Substitutions in a minibinder against NAD(+) diphosphatase

The target was NAD(+) diphosphatase from Alphaproteobacteria.

Target sequence: MNHLPPLAFCLSPLDRADEIRRDAVALKALEKHTSAQAVLFLRGDPALDGNALLRWPYSKTVNMTQAADPILLGLENGAPLYAVDLLPDAETPGLPEFTDTRSAGMRVSVEESGILAQARSLIEWRRKHRFCSNCGAETQQTEAGRKRTCPDCETEHFPRIDPVAIMLVVKDDWCLLGRQESWPERMWSALAGFIEPGETIADACAREIREEAGIQCDPSTAEIVCDQPWPFPSSLMIGLIIEAVTVGITIDEYEMEAVRWFSRDEVQEMLSGTHNEVDLPPKIAIARRLLEVWAARG

Starting binder sequence: MSERELMSHVFDIVRRLAGNERIDLDEFLDRMRRALDDLGIDYDDDQLRRIFRDMDLLFEDNGRVSFNQMAIYLWFFVFGPDPYR

All structures and binding effects described here were computed rather than measured.

The first variant, F77M+D82A, was predicted to be neutral, so the starting binder remained the reference, the design to beat. In binder helix 4, F77 had rested against target R102 and S103, whereas methionine only brushed that area. Loop residue 82 lost its faint contact with target R102 and F232, and the pose shifted.

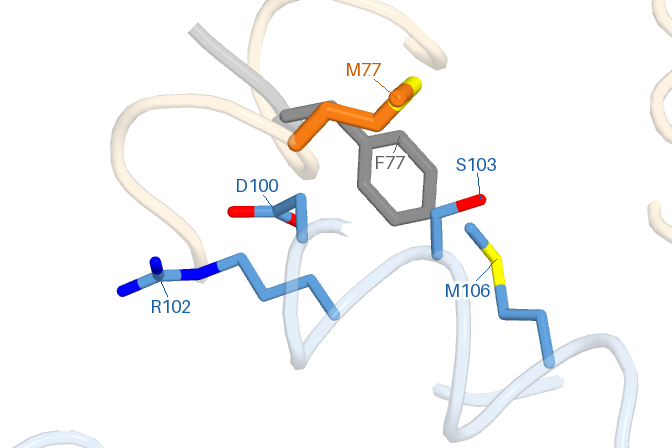
F77M, with the old side chain in gray, the new one in orange, and target D100, R102, S103 and M106 in blue. Only one of the repeated predictions is pictured each time, with dashes for its possible hydrogen bonds; the discussion ignores those that don't recur across predictions.

L58Y+I72L+P81Y ranked far lower and was discarded. In the reference, L58 in helix 3 lay against target M106 and P282 and formed a backbone hydrogen bond with target K283. I72 in helix 4 met target P184, M187 and D279, while loop residue P81 was peripheral. The variant could not be placed reliably on the target, so its contacts offered no explanation.

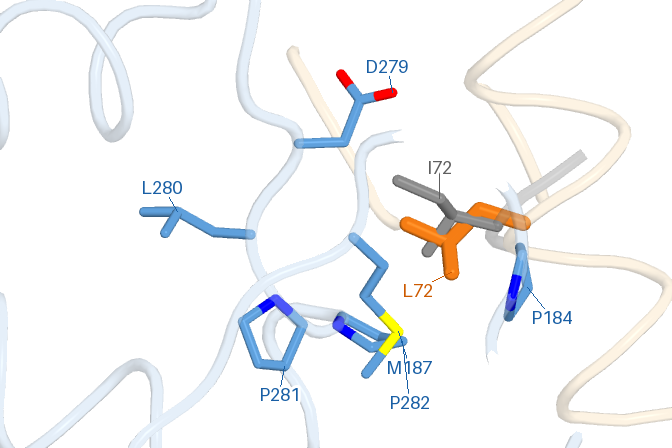
I72L with target P184, M187 and D279 to P282.

I72F+Y84F was predicted to destabilize the complex. The larger side chain at 72 left target P184 and D279 for L280, P281 and P282, while binder F76 lost P282 and binder N68 lost target R186. Loop residue 84 moved from target P233 to the nonpolar V164, I166, A192 and M237. The ring at 72 may have displaced its neighbors, although neither substitution was tested alone.

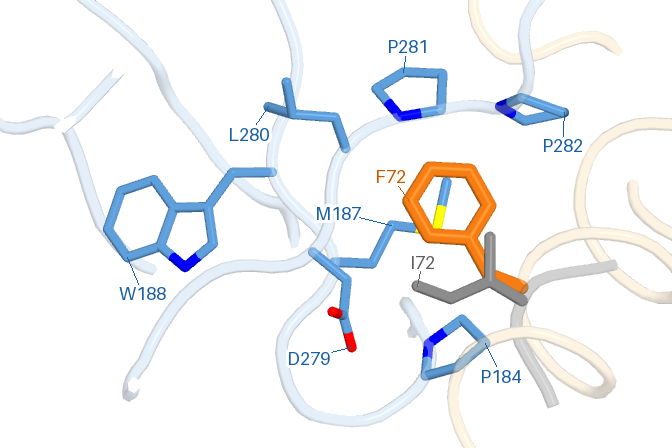
I72F with target P184, M187, W188 and D279 to P282.

L58M+W75F+P83F ranked about level with the reference and was not kept. Methionine, flexible and nonpolar, reproduced the contacts of L58, including the backbone bond to target K283. The smaller ring at 75 in helix 4 retained target W183 and P184 but lost M187, and loop residue F83 grazed W183. A new hydrogen bond from binder Y73 to target S103 brought no net gain.

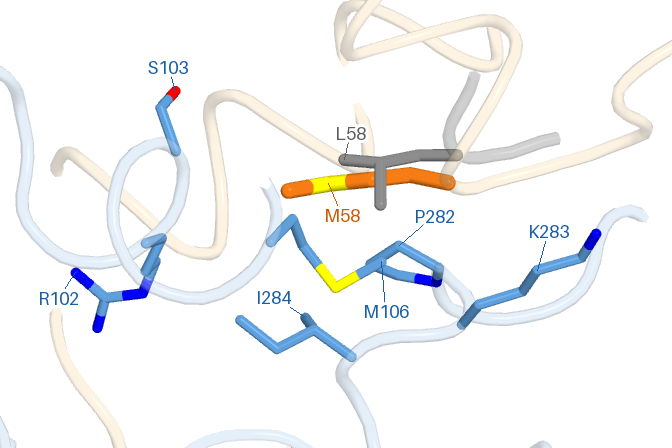
L58M with target M106, P282, K283 and I284.

The variant F59L+Q69Y was predicted to bind worse. Loop residue F59 had leaned on target P282 and hydrogen-bonded through its backbone to target K283. Leucine made no lasting contact, and binder L58 also let go of both residues. Y69 in helix 4 settled against target D279, apparently too little to offset the loosening of this anchor.

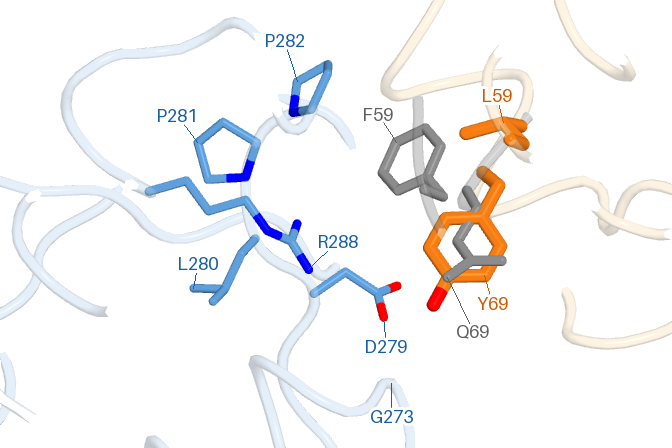
F59L+Q69Y with target G273, D279 to P282 and R288.

Y84F+R85V was predicted to stabilize the complex and became the reference. At the binder's tail, residue 84 exchanged target P233 for V164, A192, G193 and F194, a largely nonpolar surface suited to an aromatic ring. Residue 85 had no persistent contact before or after. The reseated ring was a plausible source of the gain, but removing the arginine could also have contributed.

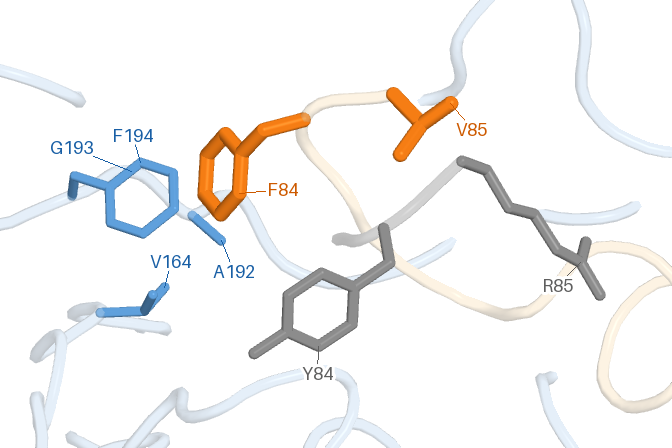
Y84F+R85V, with the old binder laid onto the new pose, beside target V164, A192, G193 and F194.

R50Q+E60L left the ranking essentially unchanged and was not adopted. In helix 3, glutamine replaced a positive charge close to target R107 and made contact with that arginine. Leucine at loop position 60 fitted against target S272 and G273, which glutamate had only skimmed. Both changes looked chemically favorable, and the contacts did not explain the lack of benefit.

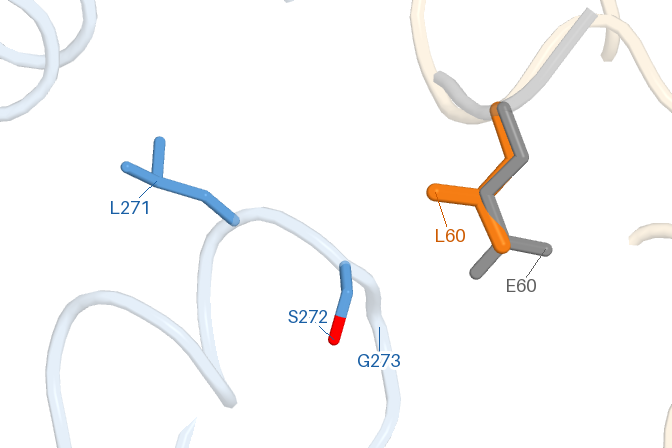
E60L with target L271, S272 and G273.

L58I+A71I was predicted to be deleterious. I58 still touched target M106 and P282, but the backbone bonds from binder residues 58 and 59 to target K283 disappeared, as did the contact of F59 with P282. Branching close to the backbone may have disturbed this segment. The gains, including I71 in helix 4 against target P184 and a salt bridge from binder E60 to K283, did not compensate.

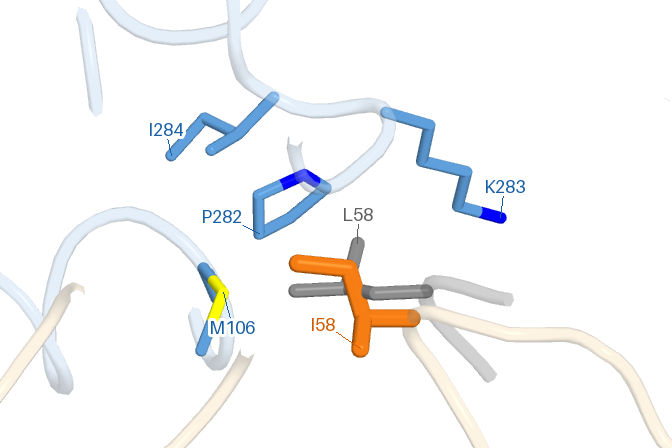
L58I with target M106, P282, K283 and I284.

For E3K+F79Y the predicted effect was neutral, and the reference stood. Reversing the charge at position 3 in helix 1 removed a salt bridge to target R107, while residue 79 in helix 4 stayed off the interface. Binder F59 also lost its bond to target K283. A new salt bridge between binder R22 and target D279 may have helped balance these losses.

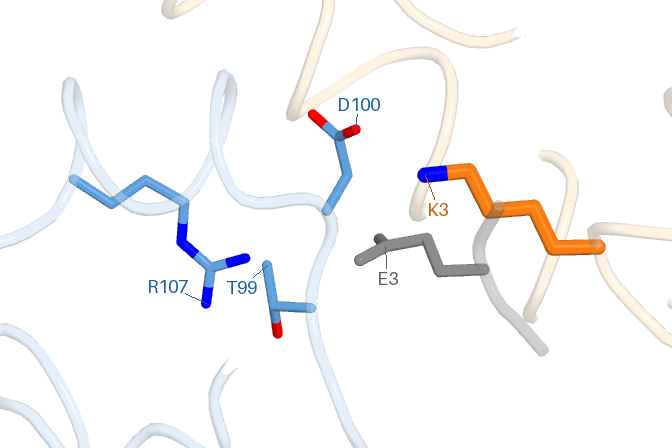
E3K with target T99, D100 and R107.

M7T+I72L was predicted to bind far worse. In helix 1, position 7 lost only a slight contact with target S103, and L72 met the same target residues as isoleucine. Elsewhere, binder N68 and F84 lost target R186 and V164, respectively. These modest changes hardly explained so large a drop. Both variants containing I72L fared very poorly, which suggested that shape mattered at 72, though the substitution was never isolated.

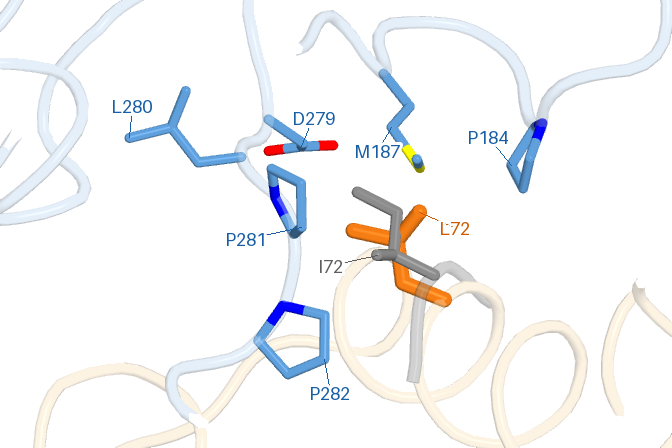
I72L with target P184, M187 and D279 to P282.

L39D+L58G+E60L ranked higher, and all three substitutions were carried forward. Glycine gave up the side-chain contacts with target M106 and P282 yet kept the backbone bond to target K283. L60 lay against target S272, and residue 39 in helix 2 remained outside the interface. Together with the methionine and isoleucine variants, this suggested that the backbone bond mattered more than bulk at 58. The source of the gain was uncertain, and E60L had earlier been part of a neutral variant.

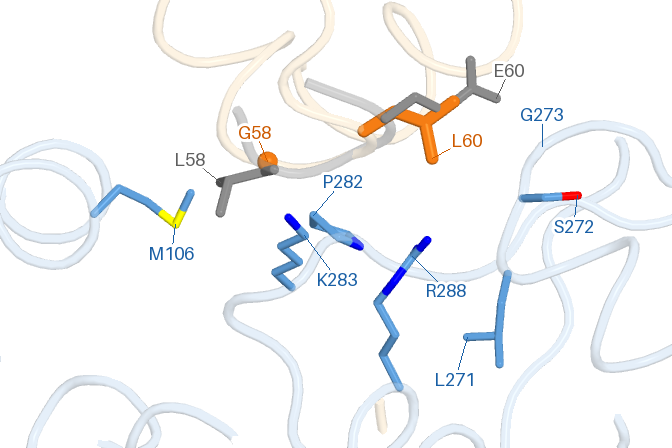
L58G+E60L with target M106, S272, G273, P282 and K283.

I72F+P81W ranked lower than this new reference. Phenylalanine again left target P184 and reached toward L280, P281 and P282. Loop residue 81 merely traded a glancing contact with target R102 for one with W230. The repeated pattern implied that a ring at 72 fitted poorly despite its wider reach.

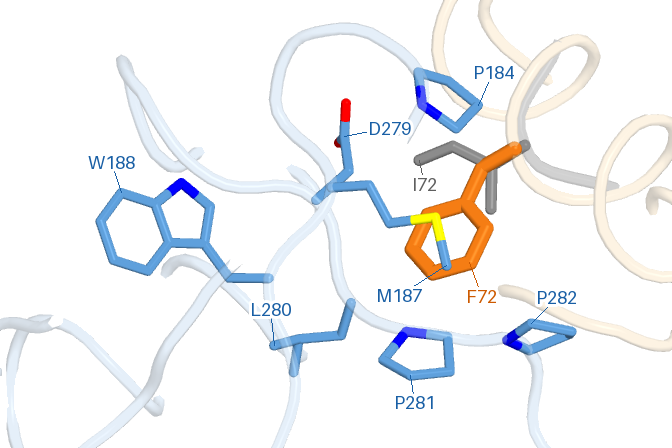
I72F with target P184, M187, W188 and D279 to P282.

I72V+F84Y was predicted to bind about as well as the reference and was not retained. Valine kept only target M187, while residue 84 shifted from target A192 and F194 to G193 and F194. Valine shares the beta branch of isoleucine, which may be why it was tolerated where leucine and phenylalanine seemed not to be. A hydroxyl on the ring at 84 also appeared acceptable in this setting.

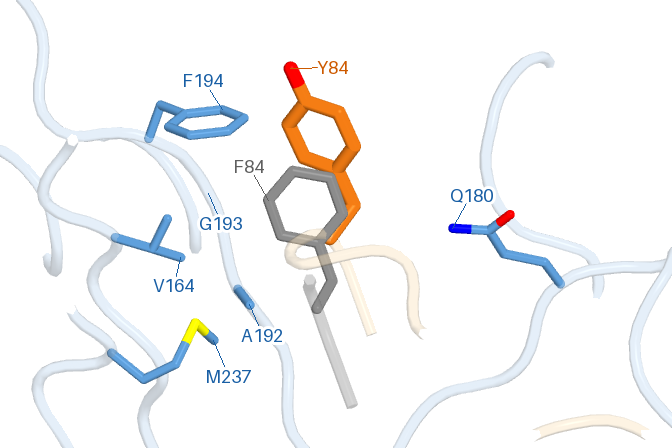
F84Y with target V164, A192, G193 and F194.

L57E+F77M was predicted to be beneficial and became the reference. E57 in helix 3 lost leucine's light contact with target M106 and stayed at the edge of target K283, where a negative charge could be favorable, although no salt bridge appeared. M77 kept target R102 and M106 but released S103, and binder Y73 gained target P282. Since F77M had also occurred in a neutral variant, the benefit may have depended on E57 or on the changed background.

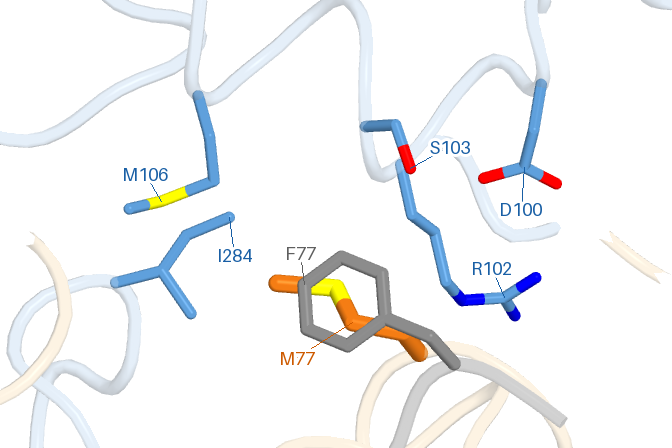
F77M with target D100, R102, S103, M106 and I284.

The best design, L39D+L57E+L58G+E60L+F77M+Y84F+R85V, ranked far higher than the starting binder, and its interface was predicted with confidence.

Final binder sequence: MSERELMSHVFDIVRRLAGNERIDLDEFLDRMRRALDDDGIDYDDDQLRRIFRDMDEGFLDNGRVSFNQMAIYLWFMVFGPDPFV

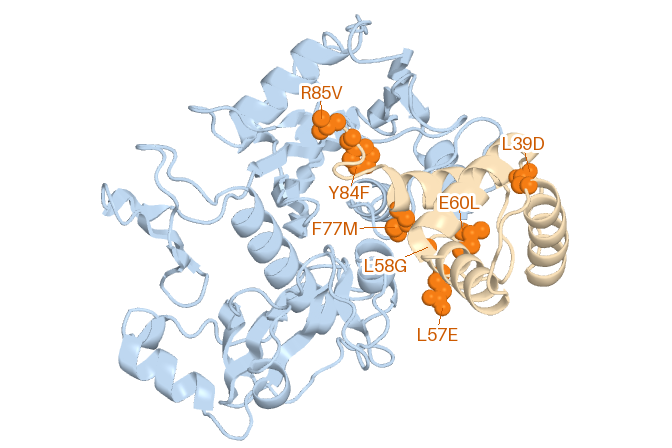
The final complex, with the target in pale blue, the binder in pale orange and the side chains that differ from the start as orange spheres.

The predictions favored a binder that held its backbone at position 58 against target K283, with glycine, leucine or methionine there and F59 resting on target P282. In helix 4 they favored a beta-branched aliphatic residue at 72 against target M187, aromatic rings at 75 and 76 against the target loops bearing P184 and P282, and methionine or phenylalanine at 77 beside target R102 and M106. An aromatic residue at 84 suited the surface around target A192. Binder E3 and D54 paired with target R107, and binder R4 with target D45 and D100, although the E3 bridge appeared dispensable.

Because substitutions always came in combination, the cautions are inferences. The predictions disfavored leucine or phenylalanine at 72, isoleucine or tyrosine at 58, and loss of the ring at 59, even where new contacts formed elsewhere.